User: The target is the DUF7673 domain-containing protein from Methylomonas.
Target sequence: MERFFRQIAEQDAERQTVTTVGLPALTRLAAVAERDTGQAGTVRAFLLSLYNGYRFPFNLTKLRGLDKALFDDCLAVLALDARATAKEIHHYLDNGDECFQRWAQGGAE
Starting binder, a nanobody numbered sequentially from its first residue: QVQLQESGGGLVQAGGSLRLSCAASGSISSDYALTWYRQAPGKQREWVATMSSSGFRTYASSVEGRFTLSRDNAKNTVYLQMNSLKPEDTAVYYCNLFTSGVQYWGQGTQVTVSS

Backbone model:
Amino acid sequence: MERFFRQIAEQDAERQTVTTVGLPALTRLAAVAERDTGQAGTVRAFLLSLYNGYRFPFNLTKLRGLDKALFDDCLAVLALDARATAKEIHHYLDNGDECFQRWAQGGAE
Amino acid sequence: QVQLQESGGGLVQAGGSLRLSCAASGSISSDYALTWYRQAPGKQREWVATMSSSGFRTYASSVEGRFTLSRDNAKNTVYLQMNSLKPEDTAVYYCNLFTSGVQYWGQGTQVTVSS
């Protein structure tokens, strides 16, 4: 295999891996963001910051308050959005426009 | 503890359909995600589709448009409707439940699509 084609194949495999981990993680975080208690506020704020960072700035140190599983999901979603960008973050979810608008309207912390 | 029971696998001709079920029992919090994975012989396990407790659904590009997730809340069961099956869909299908930071796995159900 020529070096150029090997590099393309490796980049495609990496993007596929990031997507395969990131989409289920996004789906899990979205379920958490719908709740009113616990760590939901941090997860919701994190997702909104990927949706619109100017309107919803996010203090990264808030991630210290998440359980490990939720923290790992936030990292996976960040990688999905930054390393394998195919859509705006809310467009991966079938009701994403509606749910992000709902979270944005309740954006008081 | 949560227990998962998969069913609905079998042998089907290409172009056919199957419906997989994953029934969950035990203590499940109100926030969860149920994921289908599949693994063909000699290949890495592949994510197929995920449904959240809120009804959000995501699909791998290889199955989008052909596979559909649905849920029966009364039975605590998530279904994977698999249409337009191809030989490439042949694999053991596993359900995975993520709830309260913990993952639970089913034992798998074999799906075989003949050409």
The structures here are modelled, and every effect on binding comes from a computational interface score, not an experiment. The first trial puts leucine in place of Thr50 and asparagine in place of Phe56, both in the binder's CDR2. Thr50 rests against the target's Pro24 and Thr27; Phe56 lies among the target's Ala30, Glu34, Leu93 and Cys99. What is the expected binding outcome relative to the baseline?

Model: Binding is likely impaired, and by a large margin, so the starting design remains the baseline. The model no longer settles on a trustworthy placement for the binder, so there are no new contacts to read. One likely factor is that asparagine is smaller and more polar than phenylalanine, a poor substitute among largely nonpolar neighbours. The two substitutions are not separated, though.

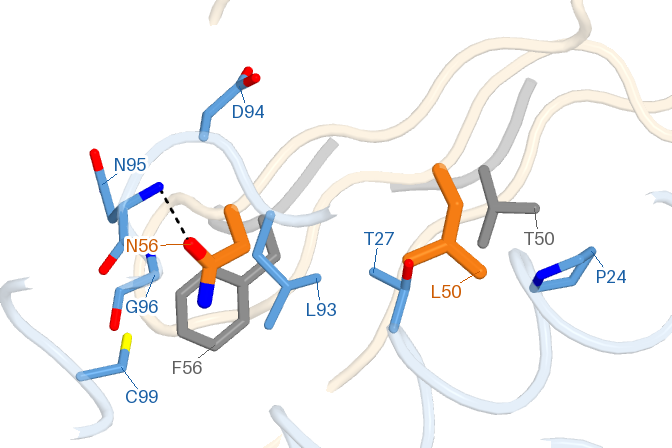
Thr50 to leucine and Phe56 to asparagine, old side chains gray, new ones orange and target residues blue, including Pro24, Thr27, Leu93 and Cys99. Dashes in these pictures mark polar contacts in a single prediction; the discussion ignores those that don't recur across predictions.

User: Next, glutamate in place of Phe56, together with phenylalanine in place of Tyr59, also in CDR2. Phe56 has the contacts just described, and Tyr59 only grazes the target's Leu23. Is this pair predicted to be affinity-enhancing, affinity-reducing or affinity-neutral?

Model: Affinity-reducing by prediction, and strongly so; the baseline is unchanged. Again the binder has no reliably modelled position. Glutamate would bring a negative charge to a spot that includes the target's own Glu34, which probably hurts. The share due to residue 59 is unknown.

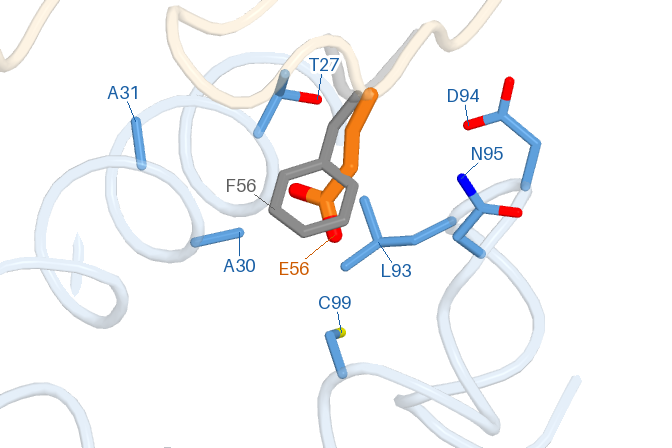
Phe56 to glutamate, laid onto the earlier design's pose, with the target's Ala30, Ala31, Leu93 and Cys99.

User: The third trial has threonine in place of Ser54 and leucine in place of Arg57, both in CDR2. Ser54 makes slight contact with the target's Ala31 and Glu34, while Arg57 forms a salt bridge with the target's Asp94. What is the predicted effect on binding?

Model: Negative, with a large predicted loss, so neither substitution is kept. The predicted complex loses its definition here too. Leucine carries no charge and cannot replace the salt bridge to Asp94, which is a plausible reason, although the threonine came along with it.

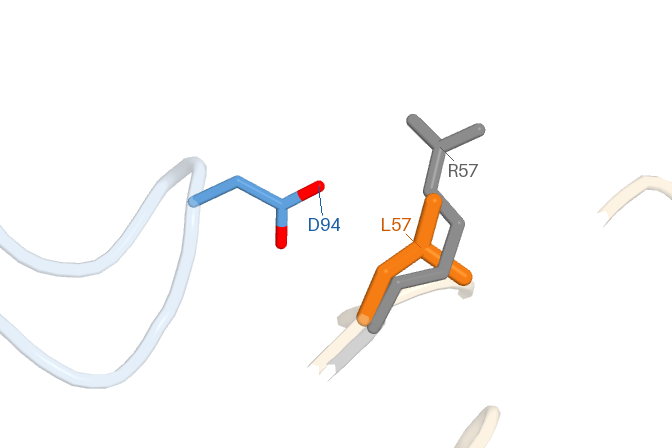
Arg57 to leucine, laid onto the earlier design's pose, with the target's Asp94.

User: Now lysine in place of Arg57 and arginine in place of Tyr59. At the outset Arg57 holds the salt bridge with the target's Asp94, and Tyr59 just brushes Leu23. Does predicted binding drop?

Model: No, it is predicted to climb, and both substitutions join the baseline. Arg59 now forms the salt bridge with Asp94, while Lys57 meets the same residue through a backbone-to-backbone hydrogen bond. Ser52 loses its packing against the target's Thr27. The gain probably reflects two positively charged residues beside one acidic one, but the pair was tested only together.

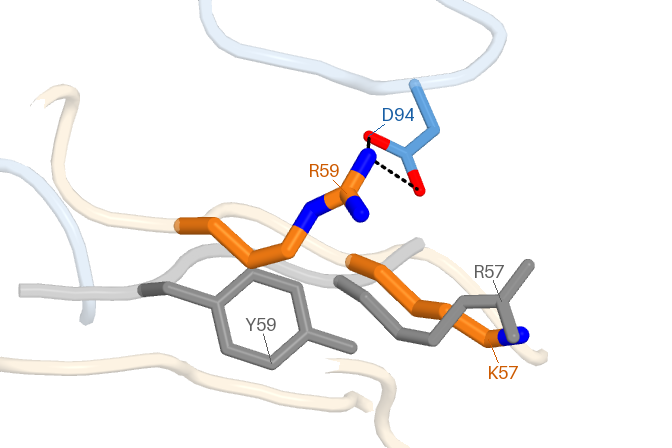
Arg57 to lysine and Tyr59 to arginine, beside the target's Asp94.

User: From that baseline, methionine replaces Phe56 and tyrosine replaces Phe98, the latter in CDR3. Phe56 sits against the target's Ala30, Ala31, Glu34 and Cys99; Phe98 lies on Arg28. Is this variant worth synthesizing, judging by its predicted binding?

Model: Yes, likely worth it: binding is predicted to be better, and Met56 and Tyr98 enter the baseline. Both new side chains keep the contacts of the old ones. Nearby, Lys57 now also packs against Asp94, and Thr58 against Leu23. Tyrosine keeps the aromatic ring and adds a polar hydroxyl near a charged arginine, which may help, but this trial cannot say which substitution matters.

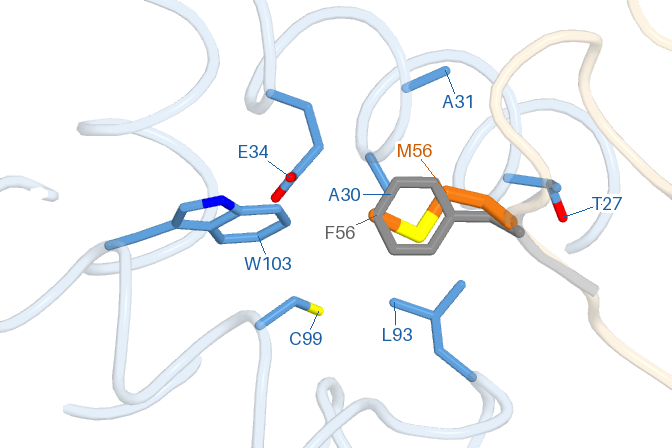
Phe56 to methionine, among the target's Ala30, Ala31, Glu34, Leu93, Cys99 and Trp103.

User: The next trial places histidine at Ser54 and tryptophan at Tyr98. Ser54 has only a light touch on the target's Ala31, and Tyr98 rests on Arg28. How should this variant be ranked against the baseline?

Model: Far below it, by prediction, so Ser54 and Tyr98 stay. His54 actually gains contact with Ala31 and Arg35, Trp98 still covers Arg28, and Asp31 adds packing against Arg35. Thr58 loses its contact with Leu23. That one loss hardly explains so large a drop, and the contacts offer no clear reason.

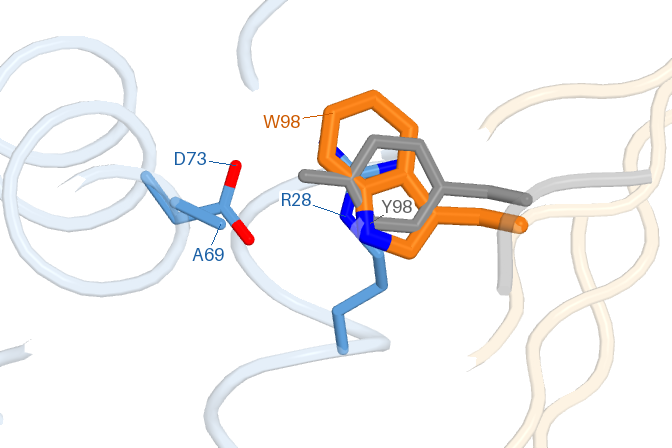
Tyr98 to tryptophan, near the target's Arg28, Ala69 and Asp73.

User: Valine in place of Ser52, in CDR2, comes with phenylalanine in place of Tyr98. Ser52 sits at the edge of the target's Thr27 and Ala31; Tyr98 is on Arg28. What is the expected outcome relative to the baseline?

Model: Likely impaired, by a wide margin; the baseline stands. Val52 packs more firmly on Thr27 and Ala31, and Phe98 keeps Arg28. Around them, though, Met56 loses Ala31, Lys57 loses its packing on Asp94, and Thr58 loses Leu23. Phenylalanine lacks tyrosine's hydroxyl, which may contribute, but valine could be responsible as well.

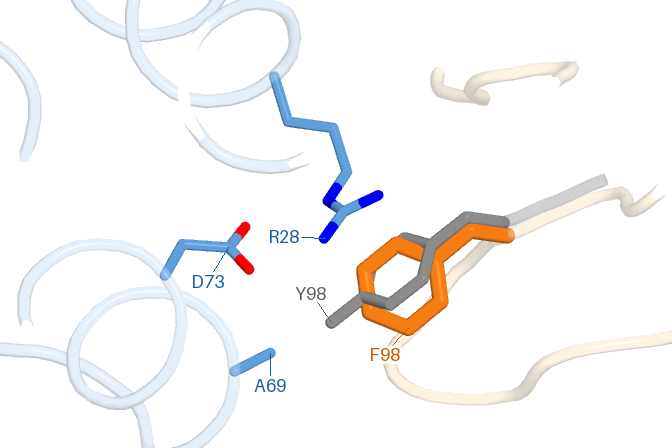
Tyr98 to phenylalanine, near the target's Arg28, Ala69 and Asp73.

User: Phenylalanine again replaces Tyr98, this time with alanine in place of Lys57. Lys57 packs on the target's Asp94 and shares a backbone-to-backbone hydrogen bond with it. How would you categorise this pair for predicted affinity?

Model: Affinity-reducing, with a large predicted drop, so both residues are retained. Ala57 keeps the backbone hydrogen bond but loses the packing on Asp94, as expected of a much shorter, uncharged side chain. Phe98 still lies on Arg28. Tyr37 loses Thr20 and Met56 loses Ala31, while Asp31 gains packing on Arg35. The two substitutions cannot be told apart.

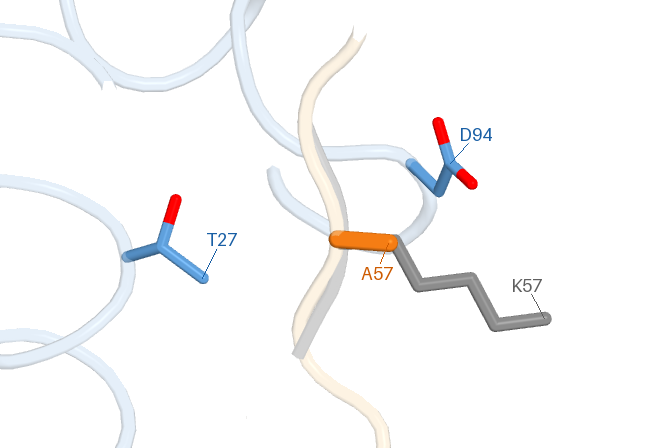
Lys57 to alanine, near the target's Thr27 and Asp94.

User: Here proline takes the place of Ser52 and glutamate that of Tyr98. As before, Ser52 has marginal contact with the target's Thr27 and Ala31, and Tyr98 lies on Arg28. The predicted effect on binding?

Model: Negative, and predicted to be severe; nothing is carried forward. The model finds no dependable arrangement of the two chains. Glutamate's charge is opposite to that of Arg28, yet this does not preserve the interface in the prediction. Proline's rigidity may disturb the CDR2 loop, though the pairing leaves the cause open.

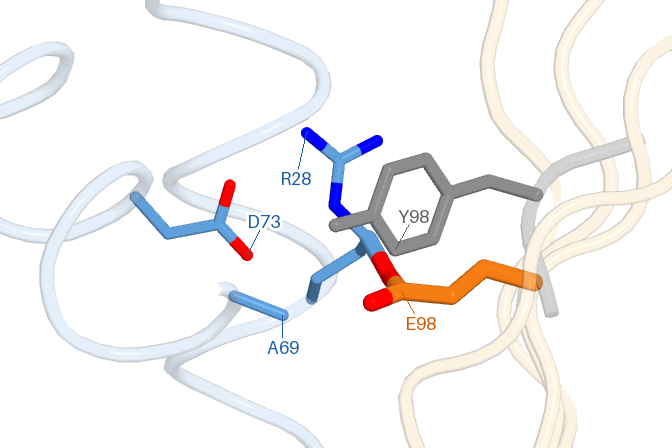
Tyr98 to glutamate, near the target's Arg28, Ala69 and Asp73.

User: Valine in place of Thr35, in CDR1, is paired with threonine in place of Ser52. Thr35 scarcely reaches the target's Pro24, and Ser52 scarcely reaches Thr27 and Ala31. Does predicted binding drop?

Model: Yes, it is predicted to drop, plainly though less steeply than in the previous trial, and the baseline holds. Both new side chains make fuller contact, Val35 with Pro24 and Thr52 with Thr27 and Ala31. Thr58 loses its packing on Leu23. More local contact does not bring a better prediction here, and the contacts do not settle why.

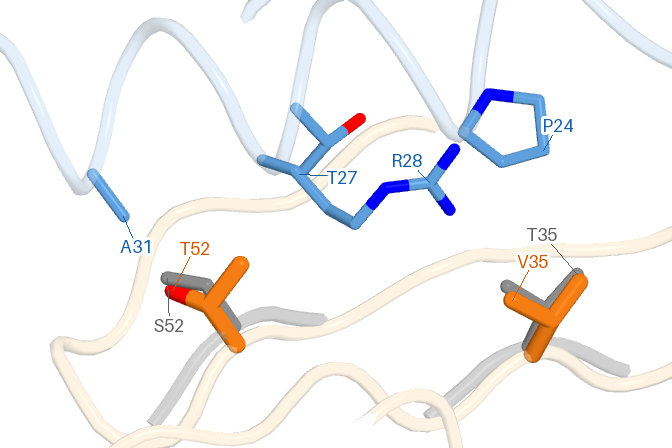
Ser52 to threonine and Thr35 to valine, near the target's Pro24, Thr27, Arg28 and Ala31.

User: Next, phenylalanine in place of Asp31, in CDR1, and isoleucine in place of Thr50. Asp31 forms a salt bridge with the target's Arg35; Thr50 packs on Pro24 and Thr27. Is it worth synthesizing, if stronger predicted binding is the aim?

Model: No, it is predicted to bind less well, so Asp31 and Thr50 remain. Phe31 keeps only a hydrogen bond from its backbone to Arg35, and Ile50 retains Pro24 and Thr27. Tyr32 gains Val32 and Arg35, but Ala33 loses Arg28, Tyr37 loses Thr20 and Met56 loses Ala31. Losing the negative charge opposite Arg35 is a likely cost, with isoleucine's part unresolved.

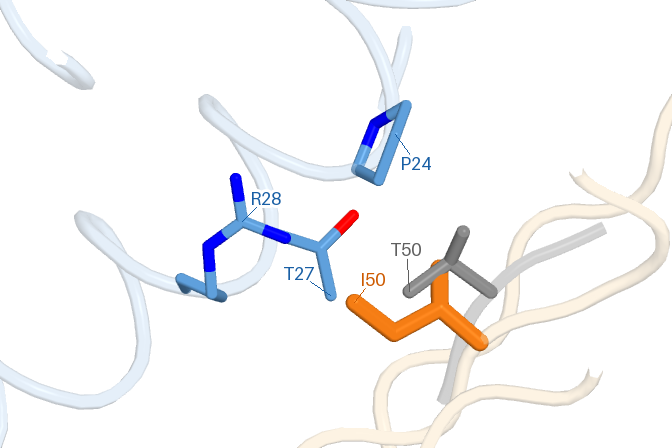
Thr50 to isoleucine, near the target's Pro24, Thr27 and Arg28.

User: Serine now replaces Thr35, and phenylalanine replaces Met56. Thr35 makes only fleeting contact with the target's Pro24, while Met56 packs against Ala30, Ala31, Glu34 and Cys99. Where does this variant rank against the baseline?

Model: Above it, by prediction, and both substitutions are carried forward. Phe56 keeps all of methionine's contacts and adds Leu93, while Ser35 has no lasting contact with the target. Tyr37 loses Thr20, and Thr58 loses Tyr92 and Leu93. A broad aromatic ring probably suits this mostly nonpolar site, but serine's contribution is not isolated.

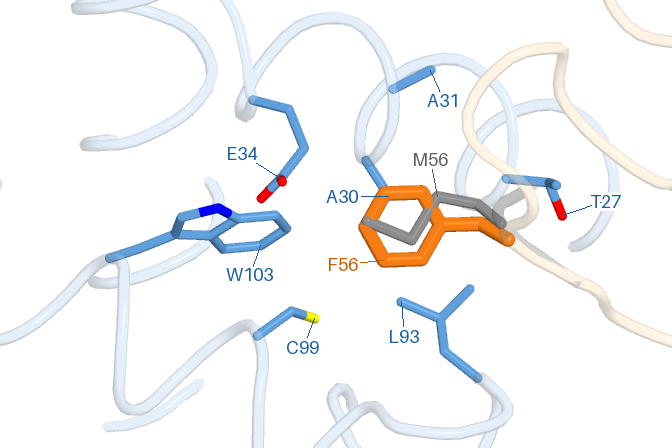
Met56 to phenylalanine, among the target's Ala30, Ala31, Glu34, Leu93, Cys99 and Trp103.

User: A single substitution follows: aspartate in place of Thr58, in CDR2. Thr58 packs on the target's Leu23 and hydrogen-bonds to Thr27. What is the expected outcome relative to the baseline?

Model: Likely impaired, with a large predicted loss, so Thr58 stays. Asp58 has no lasting contact with the target, and the binder adopts a different pose. With nothing else changed, the effect belongs to this position. A negative charge probably fits poorly where threonine met both a nonpolar and a polar neighbour.

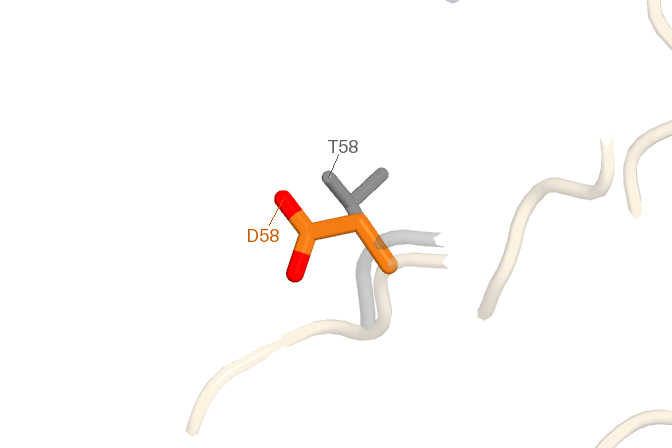
Thr58 to aspartate, with the old binder laid onto the new pose and no target residue close enough to be drawn.

User: Another single substitution: asparagine in place of Ser54, which makes only slight contact with the target's Ala31. Is it predicted to be affinity-enhancing, affinity-reducing or affinity-neutral?

Model: Affinity-enhancing, by prediction, and Asn54 joins the baseline. Its side chain hydrogen-bonds to the backbone of Ala31 and also packs on that residue. The larger polar side chain probably accounts for the gain, since it is the only change.

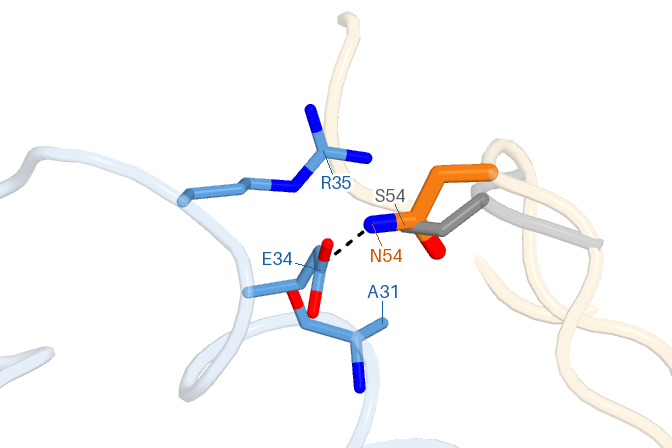
Ser54 to asparagine, near the target's Ala31, Glu34 and Arg35.

User: Glutamate in place of Asp31 is also tested alone. Asp31 packs on the target's Arg35 and forms a salt bridge with it. The predicted effect?

Model: Neutral, by prediction; the baseline keeps Asp31. Glu31 maintains both the packing and the salt bridge. The shared negative charge likely matters more than the small difference in length.

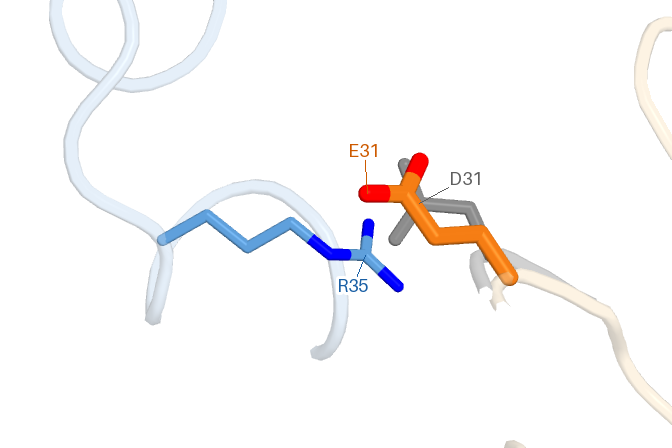
Asp31 to glutamate, beside the target's Arg35.

User: Asparagine in place of Ser30, in CDR1, comes with tyrosine in place of Arg59. Ser30 just touches the target's Arg35, and Arg59 holds the salt bridge with Asp94. Does predicted binding drop?

Model: Yes, a plain drop is predicted, and neither substitution is kept. Tyr59 merely skims Leu23, and Asn30 has no stable contact. Asn54 also loses its hydrogen bond to Ala31, Phe56 loses Trp103, and Lys57 loses its packing on Asp94. The missing positive charge at 59 is the likelier cause, though Asn30 is not ruled out.

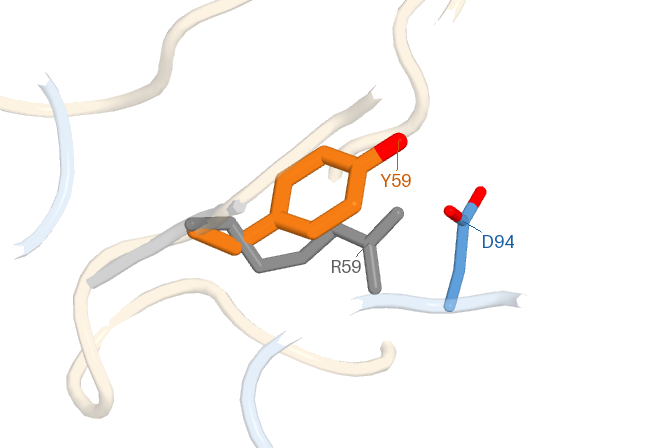
Arg59 to tyrosine, near the target's Asp94.

User: Now threonine in place of Ser30 and leucine in place of Lys57. Ser30 has its faint contact with Arg35; Lys57 packs on Asp94 and shares a backbone-to-backbone hydrogen bond with it. On predicted binding, is this worth synthesizing?

Model: Probably not; predicted binding looks unchanged, and the baseline stays as it is. Leu57 still packs on Asp94 but loses the backbone hydrogen bond, and Thr30 makes no steady contact. Arg59 still supplies a positive charge for Asp94, which may be why an uncharged residue is tolerated at 57.

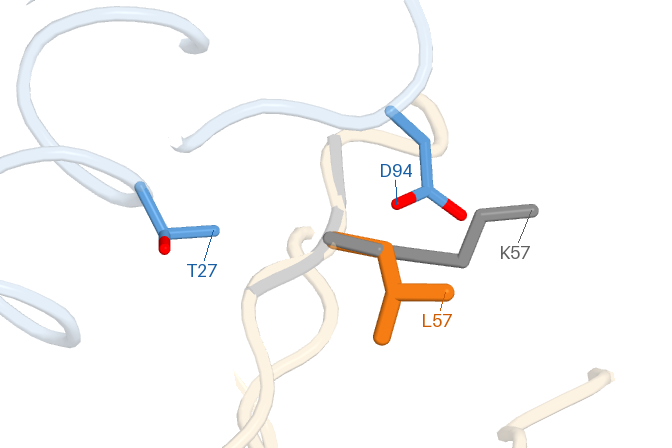
Lys57 to leucine, near the target's Thr27 and Asp94.

User: Glycine in place of Arg59 is combined with methionine in place of Tyr98. Arg59 forms the salt bridge with Asp94, and Tyr98 lies on Arg28. How does the variant rank against the baseline?

Model: Far below it, by prediction, so both original residues remain. Gly59 barely meets Leu23 and has no side chain to pair with Asp94. Met98 still covers Arg28, but without an aromatic ring. Lys57 loses both its contacts with Asp94, and Phe56 loses Trp103. Losing the charge at 59 probably contributes, but the shares cannot be divided.

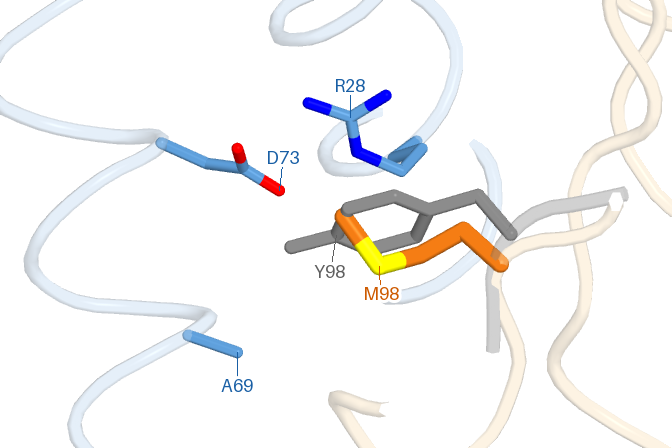
Tyr98 to methionine, near the target's Arg28, Ala69 and Asp73.

User: Which design stands at the end, and what does this target want from a binder?

Model: The last baseline is the overall best, predicted to be far better than the start. It differs by Ser35, Asn54, Lys57, Arg59 and Tyr98; Phe56 is back to its original identity.
Final binder sequence: QVQLQESGGGLVQAGGSLRLSCAASGSISSDYALSWYRQAPGKQREWVATMSSNGFKTRASSVEGRFTLSRDNAKNTVYLQMNSLKPEDTAVYYCNLYTSGVQYWGQGTQVTVSS

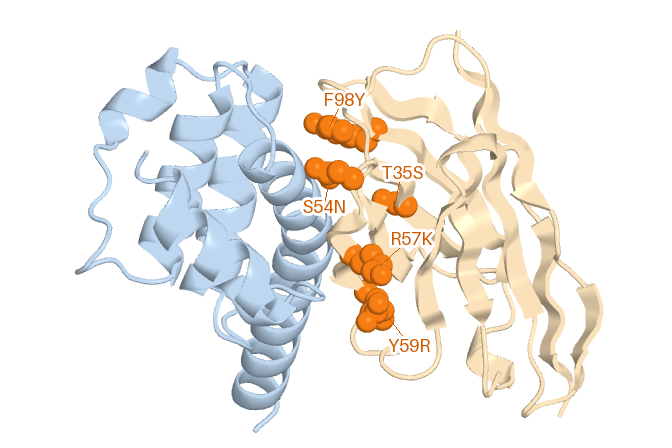
The whole final complex, target pale blue and binder pale orange, with the side chains that differ from the start as orange spheres.

The predictions favor a CDR2-centred interface with charges matched at its edges. At 56, they favor a large nonpolar side chain against Ala30, Ala31, Leu93, Cys99 and Trp103. Phenylalanine and methionine each arrive in a pair predicted to gain, while asparagine and glutamate both appear in pairs with large predicted losses. At 59, a positive charge facing Asp94 is favored, since both pairs removing it fall. Residue 57 may be more forgiving once Arg59 is present. At 31, a negative charge suits Arg35, and aspartate and glutamate are predicted to be equivalent.

Two lessons rest on single substitutions: asparagine at 54 is predicted to help, probably by reaching Ala31, and aspartate at 58 is predicted to be costly. Tyrosine at 98 looks best on Arg28, as every pair replacing it drops sharply, though a partner always changed too. Small serine at 52 is safest on this evidence; valine, threonine and proline all occur in losing pairs. Thr50, packed on Pro24 and Thr27, is best left alone for the same tentative reason. Trp47 on Thr20, Leu23 and Pro24, Ala33 on Arg28, and Glu64 paired with Lys87 add to the modelled interface, but were never varied. Above all, added contact at one position is no guarantee of better predicted binding.